# Substitutions in an Antibody Fv Against a DUF4406 Domain-Containing Protein

Target, DUF4406 domain-containing protein from *Bacteroides*: MKVYIAGKITGLPYEEVKEKFTWASEQIRKLGFTPISPINKDLPYDADWHEHMVQDINLLLGCEAIYLQMDWENSKGARIEQYIAKEMGMLIIYQLPFSAWTKEEKHEPKKKT

Starting antibody Fv, VH (H:) and VL (L:), each numbered sequentially along its chain: VH: QVQLQESGPGLVKPSETLSLTCTVSGGSISKYNYIWGWIRQPPGKGLEWIGSIHEDGSTKYNPSLKSRVTISVDTSKNQFSLKMNSMTAADTAVYYCARHLPLYLLSNPNSFILAIEYWGQGTLVTVSS VL: QSALTQPPSVSGAPGQRVAISCTGSSANIGAGNGVHWYQQLPRTAPKLLIYGNKYRLSGVPDRFSGSQSGTSASLVITGLQPEDEADYFCQSLDRSLDAAVFGTGTKVTVL

Here is the predicted structure of the unmutated complex.
């Protein structure tokens, strides 16, 4: 099963983007799937956002699932990709933050001693 | 490859406190929102989840044990720990530290995945006078 | 205590098919949080095989398969091999306890 990797790219240092997409690829392989990463495409660096999105959507539509990194909501591109995957009935895999599962309506951080 | 190793005393007297530490190598506790857990297995018996912790200190505990269990994390040492008060003979078990899968699936039906991806080697703790 | 019930043992000859049931409730398996399966070889730690009802981790043979229906789940081993002799545990999240719960365990014996 081919799994497209979505997450924030714009506004992040390249080494950070490379690291988190490499890590995500490793997780997807451990899960028994084939990772498809958008950061390894041959589009020129100075290509505009729309050119990237066209190629990225084409990669996504070739997959059976999407892996949403925990920063996906902070990315316009990843939000668009999530919406497409949802409407296409793809398997959606979220990188789950533990705080979302354990979080009550409020955490009281005041304490010492 | 991440590795988990339990350390602590193998013998604890009744009513005393168990203190175990899990040392994580080959990876960082403070990356990628991993969840870290403690599970125990009485000799020849099944598995019981004790509790889990995130790097930010957020915890969940088995309700049957919650009153006497504390799990903590020390990111500077790349370790997390189990403290269990008021030990009895019924607490004799192999204790495992573990790392959960950090994901959930949104399909029909939706699933929160708290499977355990990696297990430590396990350490036998005997409660005896 | 245990919320998930498994048969204590099942057995089969090499090459045969065995099935392990895991029975829960609407609070756990029936709540749709997925069922996970572990293999425990003698004197070793458990190892995750199947997650989310049916997905195999990388390196798990395709003769292992999982399914879920209603409040129950099943692990099936086809083409049974001598190395499959182990204890098998299911696991689910219980929404009413807000806790991970394990099955009672099943010993698979290869004859």
């Amino acid at each position: 099963m081919k799994v497209y990797i979505a997450g924030k790219i714009t506004g992040l240092p390249y080494e950070e983007v490379k690291e988190k997409f490499t890590w995500a690829s490793e997780q997807i392989r451990k899960l028994g799937f084939t990772p498809i990463s958008p950061i390894n495409k041959d589009l020129p660096y100075d290509a505009d956002w729309h050119e990237h999105m066209v190629q990225d959507i084409n990669l996504l539509l070739g997959c059976e699932a999407i892996y949403l990194q925990m920063d996906w909501e902070n990315s316009k591109g990843a939000r668009i990709e999530q919406y497409i995957a949802k409407e296409m009935g793809m398997l959606i895999i979220y990188q789950l933050p533990f705080s979302a599962w354990t979080k009550e309506e409020k955490h009281e951080p005041k304490k010492k001693t | 490859q991440v590795q988990l190793q339990e350390s602590g005393p193998g013998l604890v007297k009744p009513s005393e406190t168990l203190s175990l530490t899990c040392t994580v190598s080959g990876g960082s506790i403070s990356k990628y929102n991993y969840i870290w857990g403690w599970i125990r297995q009485p000799p020849g018996k099944g598995l019981e989840w004790i509790g889990s912790i995130h790097e930010d200190g957020s915890t969940k505990y088995n309700p049957s044990l919650k009153s006497r269990v504390t799990i903590s994390v020390d990111t500077s040492k790349n370790q997390f720990s189990l403290k269990m008060n008021s030990m009895t003979a019924a607490d004799t078990a192999v204790y495992y530290c573990a790392r959960h899968l950090p994901l959930y699936l949104l399909s029909n039906p939706n699933s929160f995945i708290l499977a355990i991806e990696y297990w430590g080697q396990g350490t036998l703790v005997t409660v005896s006078s | 205590q245990s919320a998930l019930t498994q048969p204590p043992s099942v057995s089969g000859a090499p090459g045969q098919r065995v099935a392990i049931s895991c029975t829960g409730s609407s609070a756990n398996i029936g709540a749709g949080n997925g069922v996970h399966w572990y293999q425990q070889l003698p004197r070793t730690a458990p190892k995750l095989l199947i997650y989310g009802n049916k997905y195999r981790l990388s390196g798990v043979p395709d003769r292992f398969s999982g399914s879920q229906s209603g409040t129950s789940a099943s692990l099936v081993i086809t083409g049974l091999q001598p190395e499959d002799e182990a204890d098998y545990f299911c696991q689910s999240l219980d929404r009413s306890l807000d806790a991970a719960v394990f099955g009672t365990g099943t010993k698979v014996t290869v004859l």

The structures and binding effects described here were all computed; none was measured.

## 1. L:Y51F

Introduced into the parent, here the starting Fv, L:Y51F was predicted to produce a loss in binding to the target. L:Y51 is a light-chain framework residue. In the parent, its side chain hydrogen-bonded to the backbone of the target's L31 and packed against the same residue. Phenylalanine kept the packing and added contact with the target's F33, but it has no hydroxyl, so the hydrogen bond was gone. The extra apolar contact probably did not repay that loss. The parent was unchanged.

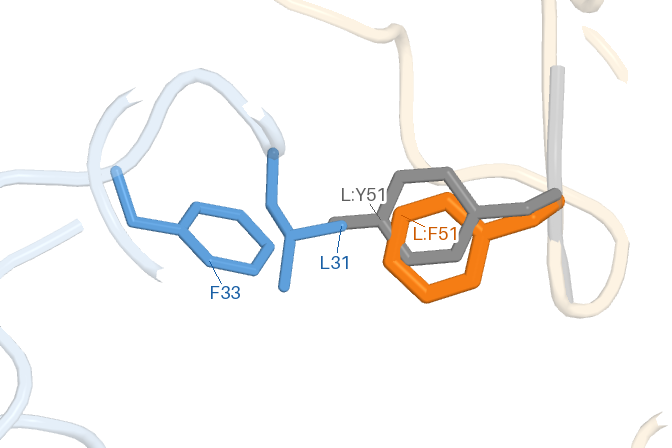
Close-up of L:Y51F, with the old side chain in gray, the new one in orange and target residues L31 and F33 in blue. Here and below, any dashes link polar atoms that lie close in one sampled model; the text counts only contacts that most of the models share.

## 2. H:Y32G

Note on H:Y32G: modelled binding went down, and by a large margin. H:Y32, in CDR-H1, had packed on the target's W23, hydrogen-bonded to E19 beside it on the same helix, and made a hydrogen bond through its own backbone to Q95. Glycine kept only a faint contact with W23. Two neighboring interactions also disappeared: the salt bridge from H:K31 to E19 and the backbone pairing of H:L106 with I92. Glycine has no side chain to offer an aromatic partner, which likely explains much of the drop. The parent kept its tyrosine.

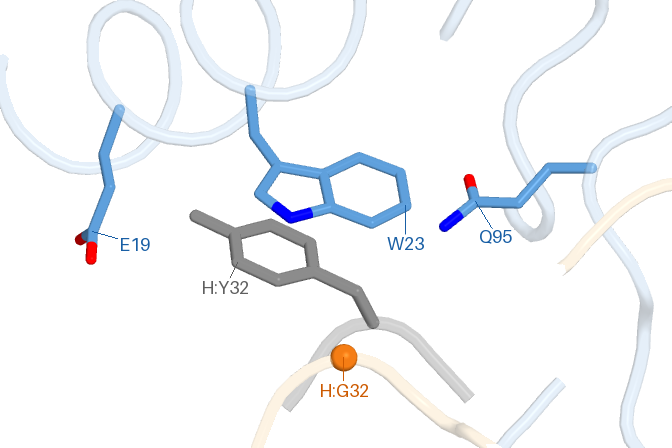
Close-up of H:Y32G, with target residues E19, W23 and Q95.

## 3. L:R56W

Carrying L:R56W, the candidate was predicted to form an interaction with the target weaker than that of the parent. L:R56 lies in CDR-L2, where it made only marginal contact with the target's L31 and G32. Tryptophan made the same marginal contact, so the large aromatic ring found no new partner. The contacts do not explain the loss. One possibility is that a bulky, apolar group was simply a poor replacement for a charged one at a position with so little to pack against. The arginine stayed.

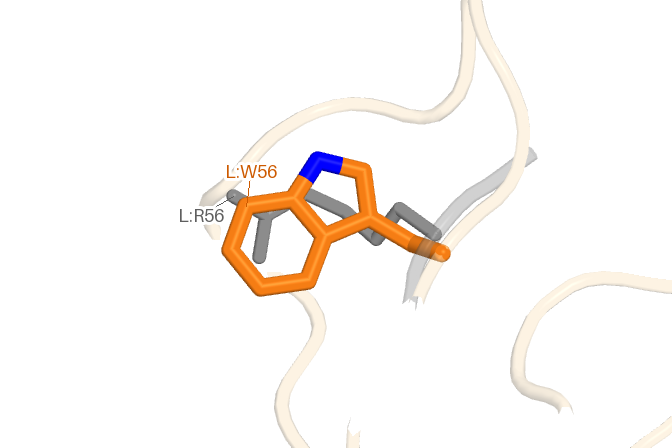
Close-up of L:R56W; no target residue is close enough to be drawn.

## 4. H:L103F

Annotation for H:L103F: predicted to be affinity-neutral. H:L103 sits in CDR-H3 and packed on two apolar target residues, L31 and I93. The larger phenylalanine kept both and also reached Q27 and Y67. More contacts did not bring stronger predicted binding, perhaps because leucine already filled the apolar site well enough. The parent was not replaced, and leucine remained.

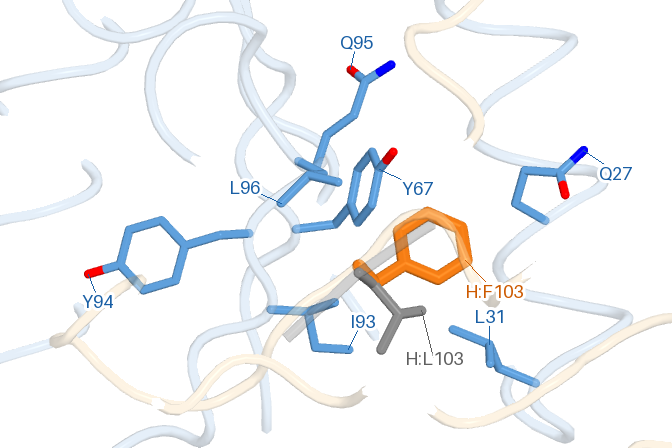
Close-up of H:L103F, with target residues Q27, L31, Y67, I93, Y94, Q95 and L96.

## 5. L:D98Q

Introduced into the parent, L:D98Q was predicted to produce no net change in binding to the target. L:D98, in CDR-L3, had no steady contact with the target. Glutamine, which is longer and uncharged, gained a hydrogen bond to the target's E105. A lone polar contact of this kind may add little, since both groups must give up water to form it. The aspartate was retained.

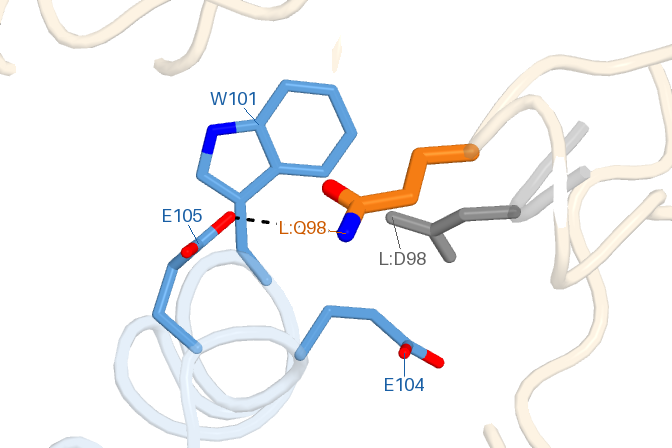
Close-up of L:D98Q, with target residues W101, E104 and E105.

## 6. H:E117Q

Note on H:E117Q: computed binding stayed put. H:E117, late in CDR-H3, only grazed the target's Q27 and K30, and glutamine did the same. The substitution removed a negative charge near the positive K30, which might have been expected to cost something. However, the close approach of like charges between H:R99 and K30 was also no longer present, and the two effects may have offset each other. The glutamate stayed in the parent.

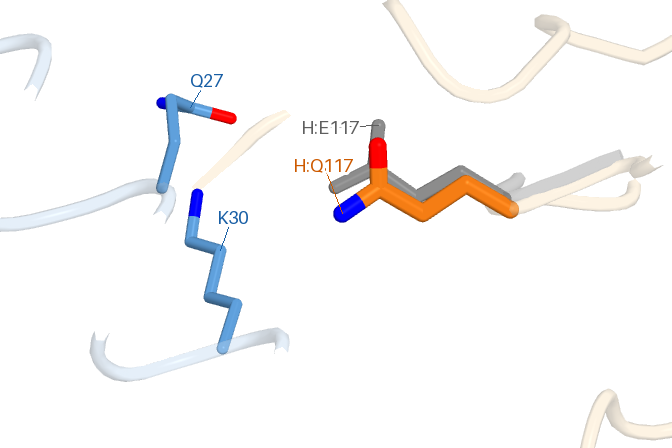
Close-up of H:E117Q, with target residues Q27 and K30.

## 7. H:L106E

Carrying H:L106E, the candidate was predicted to form an interaction with the target stronger than that of the parent. H:L106 is in CDR-H3, where its backbone paired with that of the target's I92 and its side chain packed on I92 and Y94. Glutamate preserved all of this and added a salt bridge with K86 and a hydrogen bond to Y94. A negative side chain beside a lysine is a favorable match, and here it seems to have been gained without giving up the existing packing. H:L106E was carried forward, making this candidate the new parent.

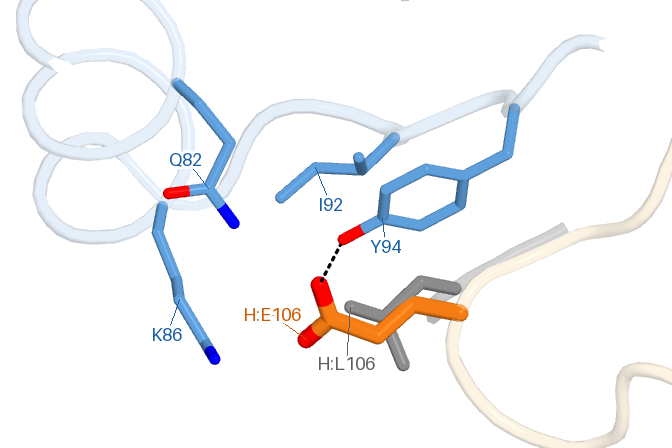
Close-up of H:L106E, with target residues Q82, K86, I92 and Y94.

## 8. H:P109T

Annotation for H:P109T: predicted to be affinity-neutral. H:P109, in CDR-H3, had no steady contact with the target, and neither did threonine. The changes appeared elsewhere in the heavy chain. H:I35 and H:S58 now packed on the target's F98, and H:K60 on T102, while H:H54 lost its packing on W101 and H:S58 lost its hydrogen bonds to that residue. These gains and losses probably balanced. The parent kept its proline.

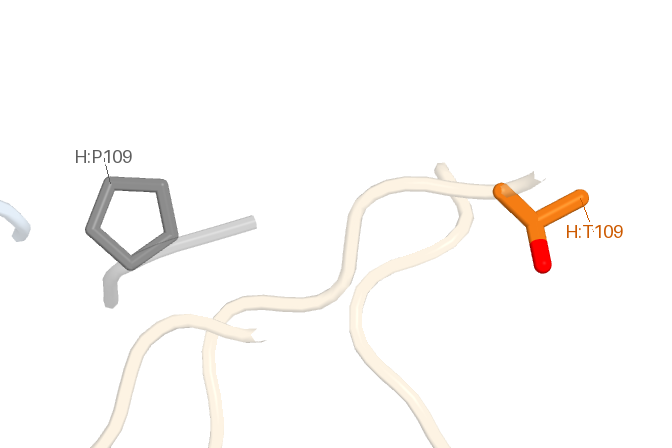
Close-up of H:P109T, with the old binder laid onto the new pose; no target residue is close enough to be drawn.

## 9. H:I113T

Introduced into the parent, H:I113T was predicted to produce a loss in binding to the target. H:I113 sits near the end of CDR-H3 and packed on the target's L96. Threonine, smaller and more polar, made no steady contact at all. Losing an apolar partner for an apolar target residue is the likely cause. The isoleucine stayed.

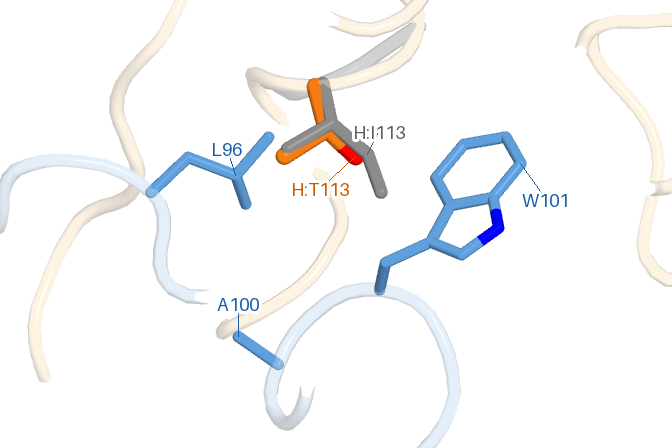
Close-up of H:I113T, with target residues L96, A100 and W101.

## 10. H:L101V

Note on H:L101V: modelled binding went down. H:L101, in CDR-H3, packed on the target's L31. Valine, shorter but equally apolar, hardly reached it, and L:L57 in the light chain also lost its packing on L31. New contacts from H:P102 to W23 and from H:L103 to Y67 did not make up the difference. The result suggests that size matters here as well as greasiness. The parent kept leucine.

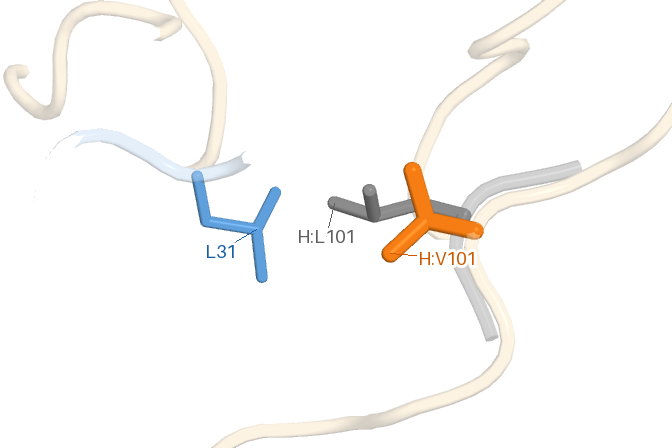
Close-up of H:L101V, with target residue L31.

## 11. H:Y118E

Carrying H:Y118E, the candidate was predicted to form an interaction with the target that matched that of the parent. H:Y118, at the end of CDR-H3, had hydrogen-bonded to the target's K30. Glutamate carries the charge that should attract a lysine, yet it made no steady contact. Meanwhile, H:F112 gained packing on L96, which may have compensated for the lost hydrogen bond. Opposite charge helps only when the side chain actually meets its partner. The tyrosine was retained.

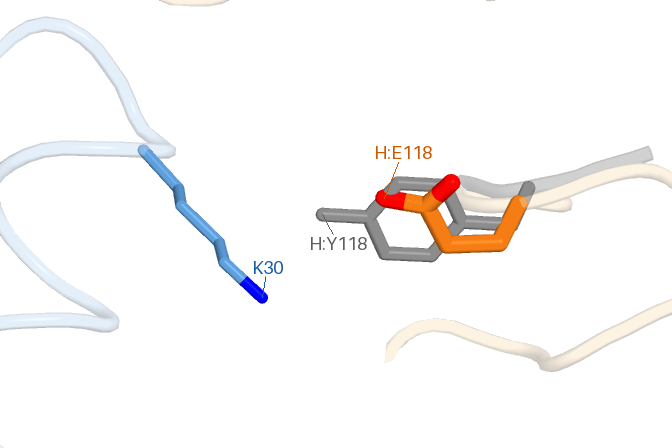
Close-up of H:Y118E, with target residue K30.

## 12. H:I53V

Annotation for H:I53V: expected to be affinity-neutral. H:I53, in CDR-H2, made only a slight contact with the target's W101, and the smaller valine made no steady contact. With so little contact to begin with, trimming the side chain probably had little to take away. The parent was unchanged.

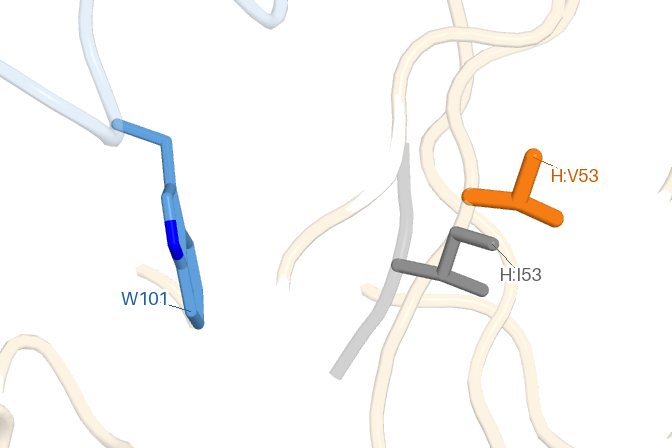
Close-up of H:I53V, with target residue W101.

## 13. L:R56K

Introduced into the parent, L:R56K was predicted to produce no net change in binding to the target. This was the CDR-L2 position where tryptophan had been tried earlier. Lysine, like arginine, made only marginal contact with the target's L31 and G32. It also kept the positive charge, which may be why this exchange was tolerated when the aromatic one was not. The arginine stayed.

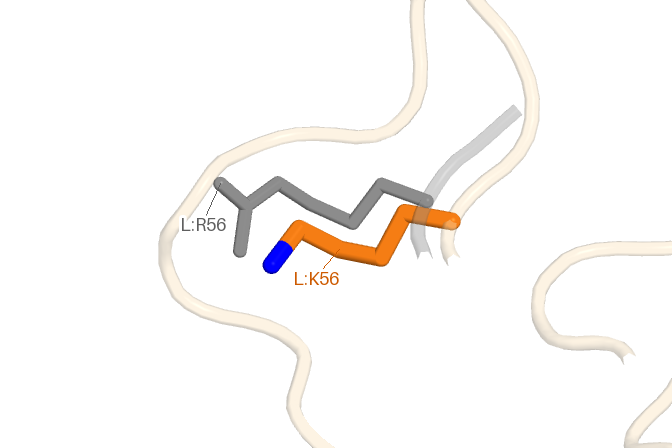
Close-up of L:R56K; no target residue is close enough to be drawn.

## 14. H:P102L

Note on H:P102L: predicted binding went up, and by a large margin. H:P102, in CDR-H3, had paired backbone to backbone with the target's L96. Leucine lost that hydrogen bond but packed its side chain on L96. The whole pose also shifted: H:N33 packed on M70, H:I35 on F98 and H:W49 on W101, while H:H54 lost its packing on W101 and H:S58 its hydrogen bonds there. Apolar packing on L96 plausibly contributed, but its share cannot be separated from that of the shift. H:P102L was carried forward alongside H:L106E in a new parent.

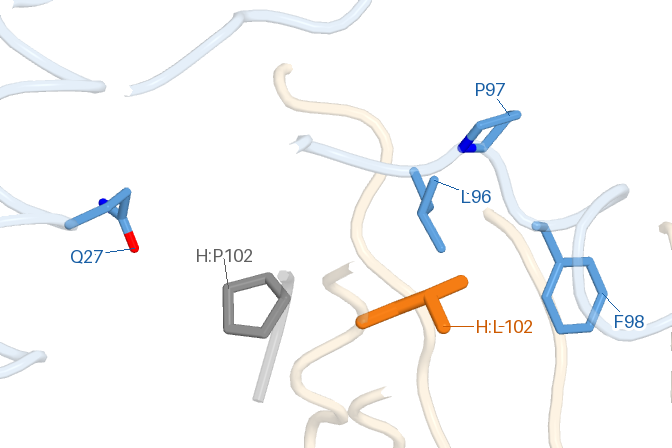
Close-up of H:P102L, with target residues Q27, L96, P97 and F98.

## 15. L:Y51K

Carrying L:Y51K, the candidate was predicted to form an interaction with the target much weaker than that of the parent. Lysine still packed on the target's L31 but, like phenylalanine before it, lost the hydrogen bond to the L31 backbone. H:L101 and H:L103 also lost their packing on L31, and H:Y104 its hydrogen bond to E108. New contacts, including a hydrogen bond from L:D98 to W101, did not compensate. A charged side chain is probably a poor fit beside an apolar leucine. The tyrosine stayed.

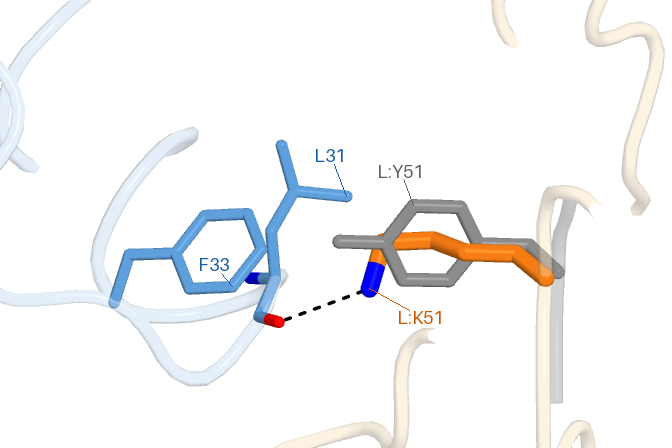
Close-up of L:Y51K, with target residues L31 and F33.

## 16. H:L105Q

Annotation for H:L105Q: predicted to be strongly affinity-reducing. H:L105, in CDR-H3, packed on the target's I93, and glutamine still touched the same residue. The contact survived but its character changed: a polar amide now faced an apolar side chain, with no hydrogen bond gained in return. That mismatch is the likeliest reason for the loss. The parent kept leucine.

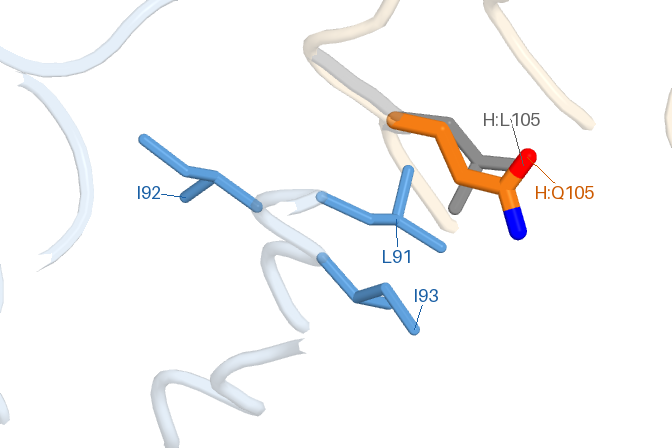
Close-up of H:L105Q, with target residues L91, I92 and I93.

## 17. H:Y104F

Introduced into the parent, H:Y104F was predicted to produce no net change in binding to the target. H:Y104, in CDR-H3, paired through its backbone with the target's Y94, packed on Y94, L96, H107 and E108, and hydrogen-bonded to E108. Phenylalanine kept the backbone pairing and the packing on Y94 and L96, but lost the contacts with H107 and E108. The retained contacts probably matter more than the lost ones. The tyrosine remained.

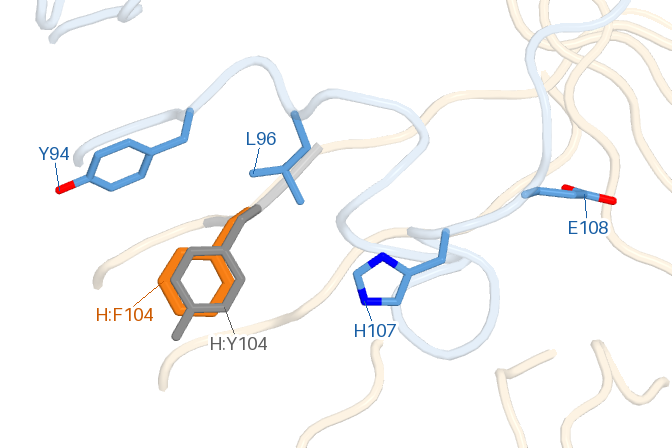
Close-up of H:Y104F, with target residues Y94, L96, H107 and E108.

## The Final Design

The best design overall was the starting Fv carrying H:L106E/H:P102L, predicted to bind far more strongly than the start.

Final antibody Fv, VH and VL: VH: QVQLQESGPGLVKPSETLSLTCTVSGGSISKYNYIWGWIRQPPGKGLEWIGSIHEDGSTKYNPSLKSRVTISVDTSKNQFSLKMNSMTAADTAVYYCARHLLLYLESNPNSFILAIEYWGQGTLVTVSS VL: QSALTQPPSVSGAPGQRVAISCTGSSANIGAGNGVHWYQQLPRTAPKLLIYGNKYRLSGVPDRFSGSQSGTSASLVITGLQPEDEADYFCQSLDRSLDAAVFGTGTKVTVL

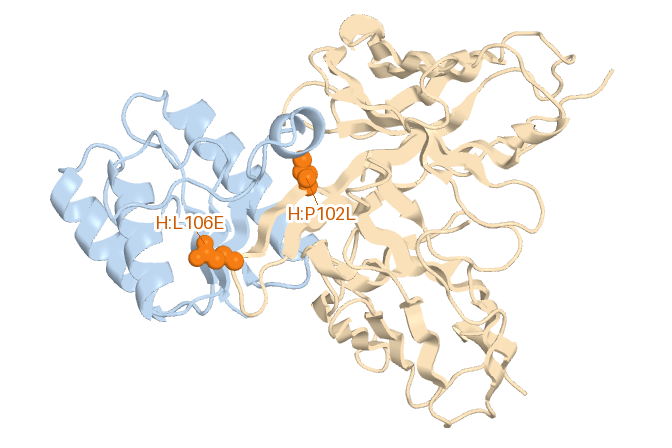
The whole final complex, with the target in pale blue, the binder in pale orange and the side chains that differ from the start as orange spheres.

## What This Target Wants From a Binder

The predictions favor a CDR-H3 that lays apolar side chains along the target's L31, I93 and L96. Leucine suited H:101 and H:105: shortening the first or making the second polar was predicted to cost binding. At H:103, leucine and phenylalanine served equally well. Isoleucine was preferred to threonine at H:113. Leucine at H:102 came with the largest predicted gain, though a shift in pose accompanied it.

Charge is favored where it finds a partner. Glutamate at H:106 met K86 while keeping its contacts with I92 and Y94, whereas glutamate at H:118 missed K30 and gained nothing.

Two tyrosines deserve protection. H:Y32 packs on W23, and glycine there was predicted to be very costly. L:Y51 combines packing on L31 with a hydrogen bond to its backbone, and neither phenylalanine nor lysine replaced both. At H:104, by contrast, the aromatic ring appeared to suffice without the hydroxyl.

Positions with little contact, such as H:53, H:109 and L:98, tolerated the changes tried and offered little in return. L:56 accepted lysine but not tryptophan, so weak contact does not guarantee freedom. Overall, the predictions advise against polar or shortened side chains facing the apolar patch, and against counting added contacts as added affinity.